# Minibinder mutations against ribosome-binding factor A

The target was ribosome-binding factor A from unclassified Candidatus Dependentiae.

Target sequence: MRSTVQDIKRRQKESLLYREISKLFLEVALDNPGFQSLFINKVVLSPDKGLCTVYFYSPKGIDFFKTQLEALKLFKPSLRKALSQTINSRRVPQIVFAFDSQLEKQEHIEQLLDQIKQEND

Starting binder sequence: MRLSLREKIQIFIKILEKNGPSFNDEEGEEFIAQFFKTLRDFREQGERFSEEDIEDALEAKRLFIRFFRRNA

Predicted complex (target, then binder):
Amino acid sequence: MRSTVQDIKRRQKESLLYREISKLFLEVALDNPGFQSLFINKVVLSPDKGLCTVYFYSPKGIDFFKTQLEALKLFKPSLRKALSQTINSRRVPQIVFAFDSQLEKQEHIEQLLDQIKQEND
Amino acid sequence: MRLSLREKIQIFIKILEKNGPSFNDEEGEEFIAQFFKTLRDFREQGERFSEEDIEDALEAKRLFIRFFRRNA
Repeated sequence: MRSTVQDIKRRQKESLLYREISKLFLEVALDNPGFQSLFINKVVLSPDKGLCTVYFYSPKGIDFFKTQLEALKLFKPSLRKALSQTINSRRVPQIVFAFDSQLEKQEHIEQLLDQIKQEND
Repeated sequence: MRLSLREKIQIFIKILEKNGPSFNDEEGEEFIAQFFKTLRDFREQGERFSEEDIEDALEAKRLFIRFFRRNA
């Protein structure tokens, strides 16, 4: 049980990174129409916390995501700078952008949540 | 009557809940364009997004994706 303390801390940092990256990306998307069809599904931090993978989805599909990769690379330096000012960490992890091909699992969870809202209404 | 940003975002959420399943591609694109215009206009007034504004905006985006989650 106590051996999971490092996992708990990693999950907490993932949640912080997800929230901060999502905020920054939302603001950048205001001025970048191509980003407006990109959605951050999750953030995964490597066990050593040196690599942060940001998983995107788009209703326009993975080929559209690939067309946005060059623009996303231009966002990365600004993202890392903003994160260094916001998170209380000795190092900002390296950022990698990827497409979340496992979205179907997330769809099941969202459908269950929608059913719960209708039942509680 | 003047609506807060949170109230405007909740209107977008209600529109998605009611009409989202019936949106065609053009209606979905117009919806997301109007959603981002609303956020952009708020920022241009010199306002900063609160934590609650950001959380509500992200929830609206997640709900939107449920109706447009894949290409045909």

All structures and binding outcomes described here were predicted by computation, and none was measured.

## I to N at position 32

In the starting design, the first lead, I32 on binder helix 2 only grazed target Q36. Mutating it to asparagine left computed binding about level. N32 formed a hydrogen bond to the backbone of target Q36, while binder R40 lost its bond to the backbone of target L30. Gain and loss may have cancelled, and the mutation was not kept.

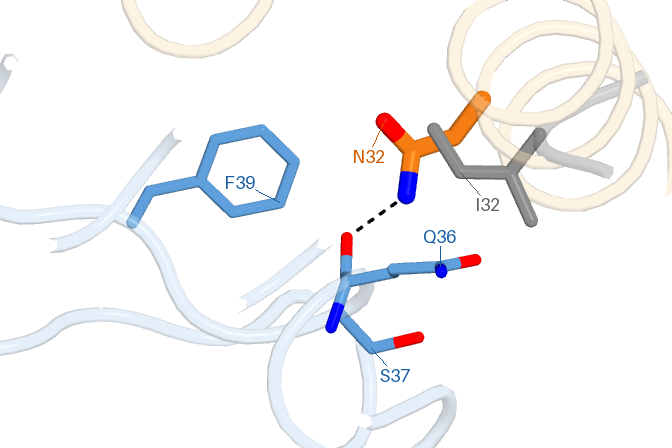
I to N at position 32, with the old side chain in gray, the new one in orange and target Q36, S37 and F39 in blue. Here and below, any dashes link polar atoms that lie close in one sampled model; only those that persist from model to model count as bonds in the text.

## F to W at position 36

Binder F36, on helix 2, lay against target L26, A29, L30 and Q36. The design with tryptophan here underperformed the current lead in silico. It could not be placed reliably on the target, so its contacts were unknown. The double ring was plausibly too bulky for this largely nonpolar patch.

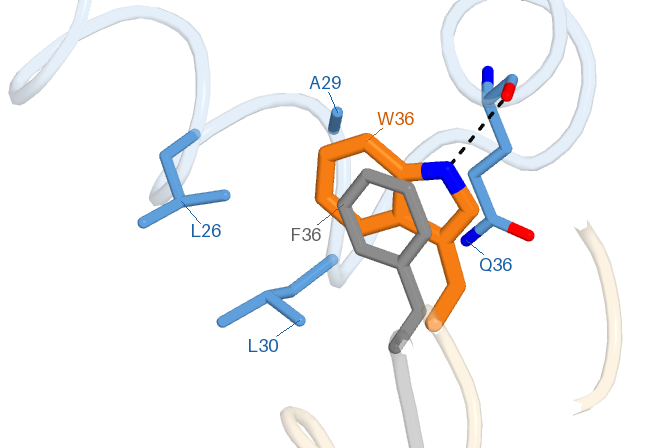
F to W at position 36, with target L26, A29, L30 and Q36.

## R to N at position 66

R66, on binder helix 3, made marginal contact with target Q111. With asparagine in its place, the design was about as likely to bind as the current lead, by the model. N66 had no lasting contact with the target, suggesting that arginine's reach and positive charge were dispensable. The lead stayed as it was.

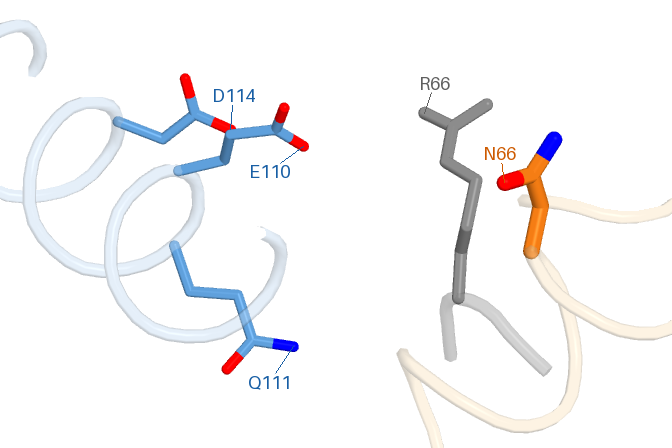
R to N at position 66, near target E110, Q111 and D114.

## L to F at position 39

Binder L39, on helix 2, rested against target L30. Phenylalanine made no appreciable difference to predicted binding and was not adopted. The ring met the same target leucine, so either hydrophobic side chain seemed able to cover it, with no reward for extra size.

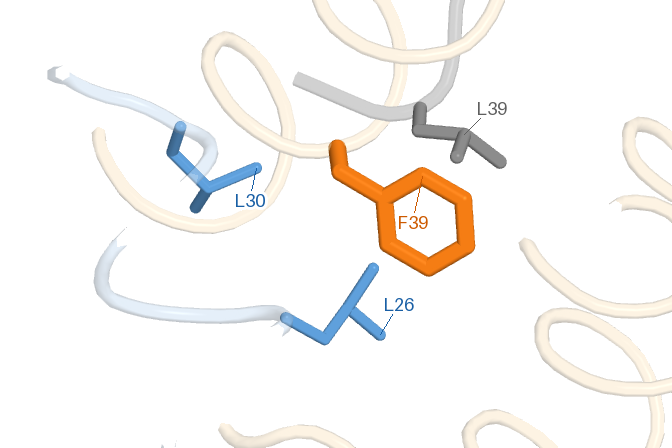
L to F at binder position 39, with target L26 and L30.

## R to E at position 66

This mutation reversed the charge of binder R66, the helix 3 residue that brushed target Q111. Computed binding went down relative to the current lead, and no dependable bound arrangement emerged. Since neutral asparagine had been tolerated, the likelier cause was the added negative charge, which the nearby target residues E110 and D114 could repel.

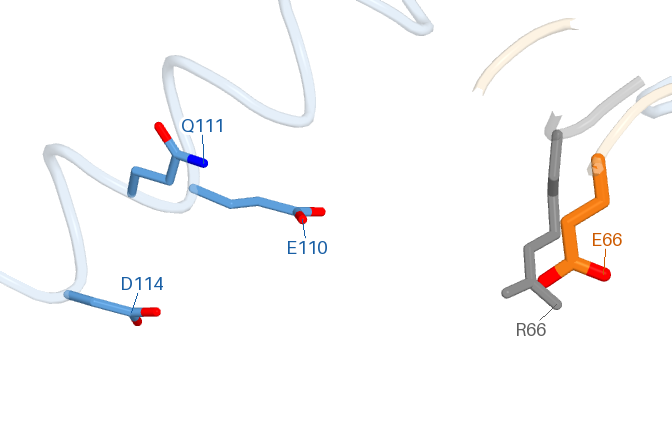
R to E at position 66, near target E110, Q111 and D114.

## A to L at position 57

The small A57 on binder helix 3 only just reached target L26. Enlarging it to leucine was predicted to impair binding compared with the current lead. The model could not settle on a complex. What looked like room for more hydrophobic packing may have been too narrow for a branched side chain.

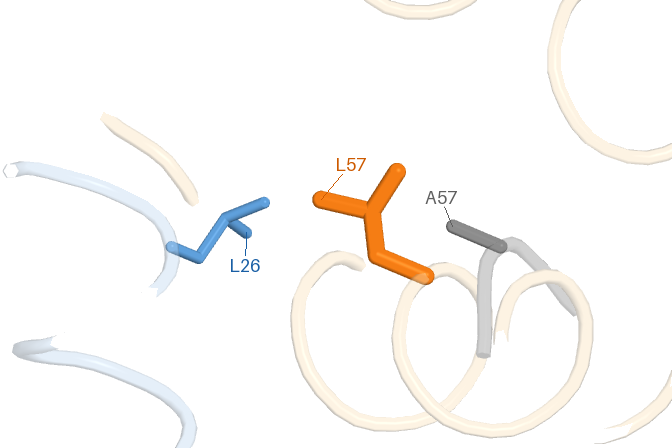
A to L at position 57, beside target L26.

## I to M at position 65

Binder I65, on helix 3, sat against the aromatic target residues F39 and Y57. The methionine design outperformed the starting sequence in silico and became the current lead, carrying M65 forward. M65 touched the same rings, so new partners did not explain the gain. Its flexible, unbranched chain perhaps fitted them more closely than isoleucine, and methionine also tends to suit a helix better.

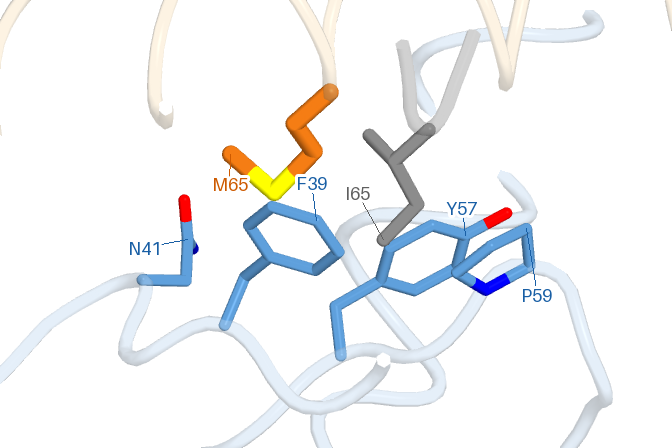
I to M at position 65, with target F39, N41, Y57 and P59.

## F to W at position 36, alongside M65

Tryptophan again replaced binder F36, the partner of target L26, A29, L30 and Q36, this time with M65 present. The design was far less likely to bind than the current lead, by the model. Once more there was no trustworthy placement on the target. Both results were consistent with a site that had room for phenylalanine but little more.

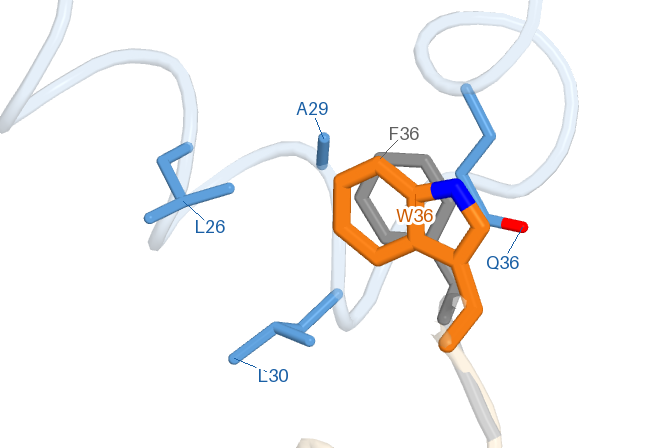
F to W at position 36 in the M65 binder, with target L26, A29, L30 and Q36.

## R to Y at position 43

R43, on binder helix 2, leaned on target L30 and formed a salt bridge with target D31. With tyrosine there, computed binding fell below that of the current lead. Y43 still touched L30, but the salt bridge was gone and binder F36 lost its own contact with L30. The ring apparently replaced arginine's packing without making up for its charge.

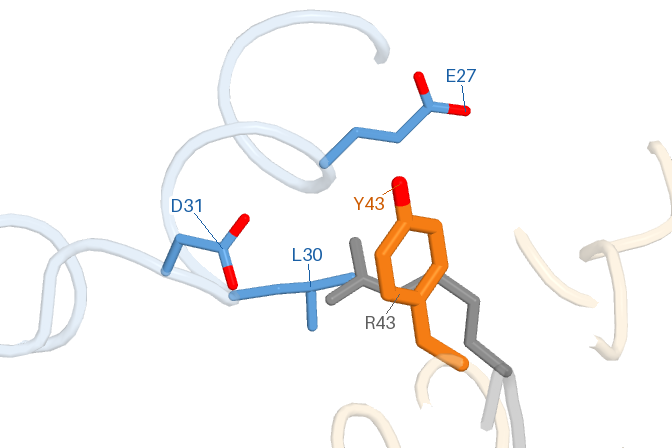
R to Y at position 43, with target E27, L30 and D31.

## R to T at position 43

The next design put threonine in place of binder R43, which contacted target L30 and paired with target D31. It underperformed the current lead in silico by a wide margin and yielded no reliable complex. Threonine, uncharged like tyrosine but much shorter, probably gave up the packing as well as the salt bridge, which would account for the larger drop.

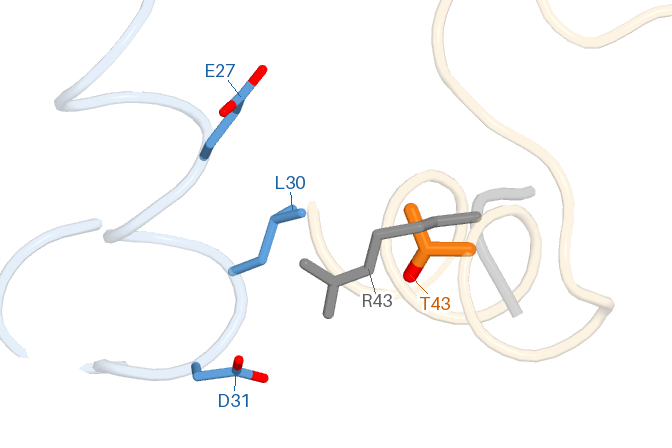
R to T at position 43, with target E27, L30 and D31.

## I to T at position 32

Binder I32, in light contact with target Q36, was changed to threonine. The mutation was predicted to impair binding relative to the current lead. T32 still skimmed Q36, but binder F36, F68 and R69 lost their packing against target A29, P59 and L103, respectively. Polarity alone was an unlikely cause, as asparagine had been tolerated in the starting design. Threonine may have let the binder shift without supplying asparagine's compensating hydrogen bond.

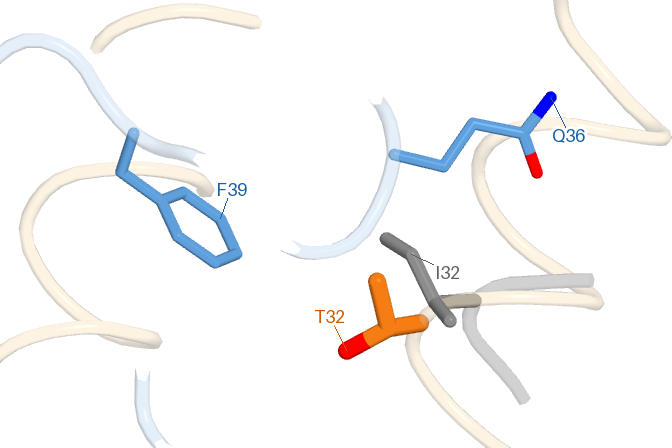
I to T at position 32, with target Q36 and F39.

## R to E at position 40

R40, on binder helix 2, donated a hydrogen bond to the backbone of target L30. Glutamate made the design less likely to bind than the current lead, by the model. E40 hardly reached L30, and binder L39 also lost its hold on that residue. A carboxylate cannot donate the same bond, and repulsion from target D31 may have loosened the neighboring packing.

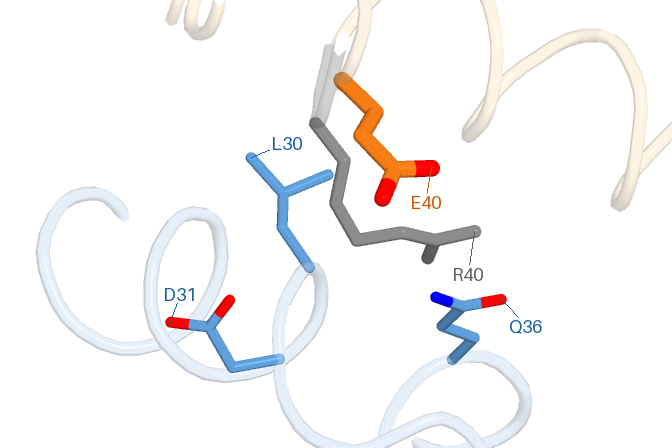
R to E at position 40, with target L30, D31 and Q36.

## F to M at position 64

Binder F64, on helix 3, pressed against target F39. With methionine there, computed binding went up sharply, and the design, bearing both M64 and M65, became the current lead. M64 kept the contact with target F39. On helix 2, binder I32 now packed against target Q36 and F39, and binder E29 reached target K60. Trading a rigid ring for a slimmer, flexible chain may have let that helix settle closer to the target.

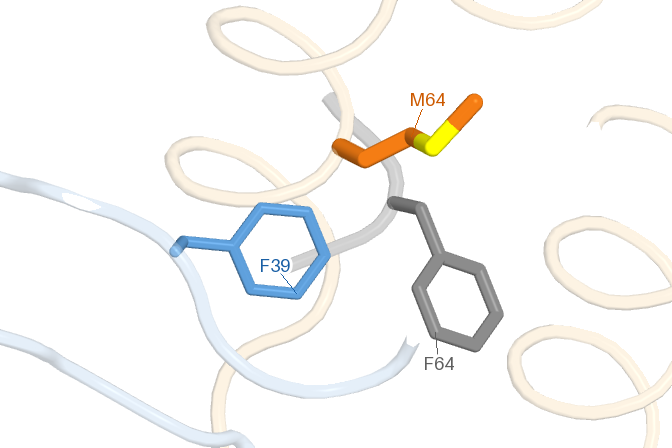
F to M at position 64, beside target F39.

## K to E at position 14

K14, on binder helix 1, had no persistent contact with the target. The glutamate design performed on a par with the current lead in silico and was not carried forward. E14 also stayed clear of the target, which probably explained the tolerance. Elsewhere, binder R40 regained its hydrogen bond to the backbone of target L30 and binder R70 touched target K60, without evident benefit.

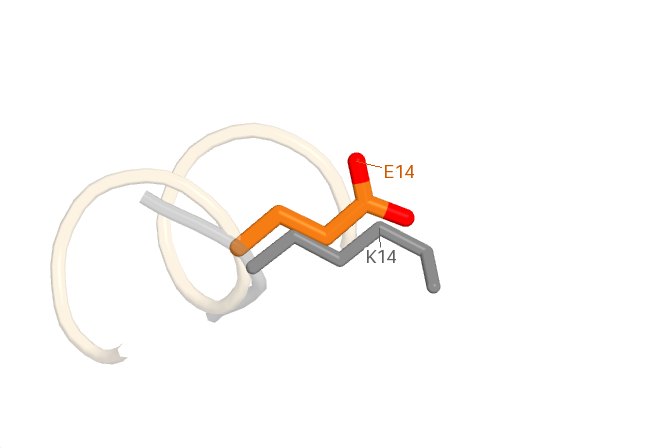
K to E at position 14, with no target residue close enough to be drawn.

## E to L at position 59

Binder E59 lay on helix 3 without a regular partner on the target. Mutation to leucine left computed binding essentially unchanged, and the current lead was retained. L59 found no partner either, so the added hydrophobic surface presumably had nothing on the target to cover.

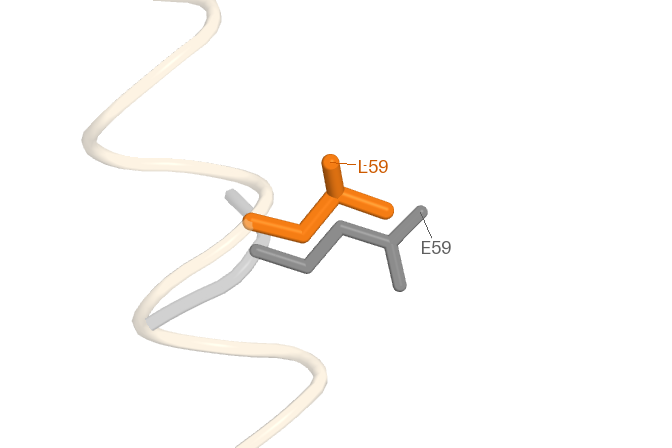
E to L at position 59, with no target residue near enough to show.

## F to R at position 68

F68, in the binder loop after helix 3, lay against target P59. Arginine at this position was predicted to impair binding compared with the current lead. R68 still met P59, and binder R40 recovered its bond to the backbone of target L30. However, binder I32, M65 and R70 lost their packing against target F39, I40 and P59, respectively. An aromatic face suits a proline ring, and a flexible charged chain may have anchored the loop less well.

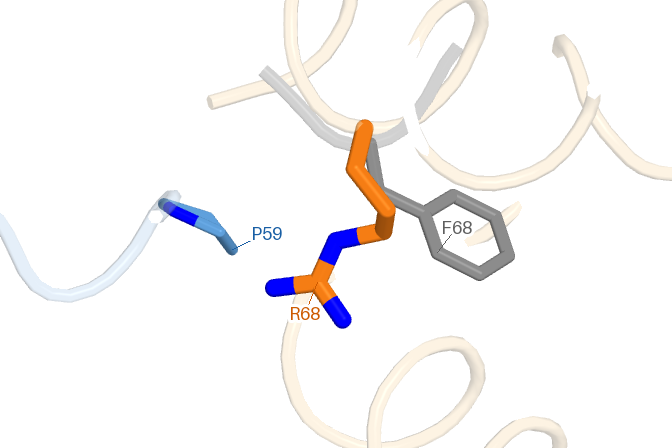
F to R at position 68, beside target P59.

## The final design

The best design combined I to M at position 65 with F to M at position 64. It far outperformed the starting design in silico, and its interface was predicted with confidence.

Final binder sequence: MRLSLREKIQIFIKILEKNGPSFNDEEGEEFIAQFFKTLRDFREQGERFSEEDIEDALEAKRLMMRFFRRNA

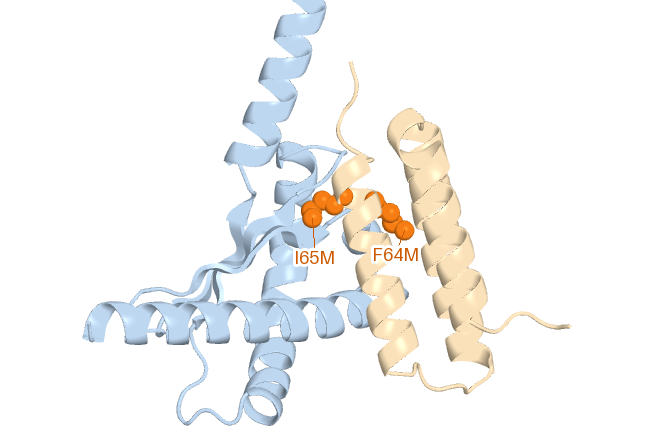
The whole final complex, with the target in pale blue, the binder in pale orange and the mutated side chains M64 and M65 as orange spheres.

## What the predictions favored

The predictions favored hydrophobic cover for two areas of the target. Around target F39 and Y57, methionine was preferred at binder positions 64 and 65, with the larger gain coming from M64, which was tested only alongside M65. In the final complex, M65 also reached target I40 and N41, binder I32 packed against target Q36 and F39, and binder F68 lay on target P59. Around target L26 and L30, the preferred binder residues were phenylalanine at 36, a hydrophobic residue such as leucine or phenylalanine at 39, and arginine at 43 to pair with target D31.

Polar contacts surrounded these areas. Binder E55 and R70 formed salt bridges with target R19 and E104, respectively, and binder K61 bonded to the backbone of target L38. These positions were never mutated, so their importance remained untested.

The predictions argued against more bulk at binder positions 36 and 57, against tyrosine or threonine at 43, and against threonine at 32 or arginine at 68. Mutations at the noncontacting positions 14 and 59 made little difference. Glutamate was best avoided at 40 and 66, both close to acidic target residues, although a neutral side chain sufficed at 66.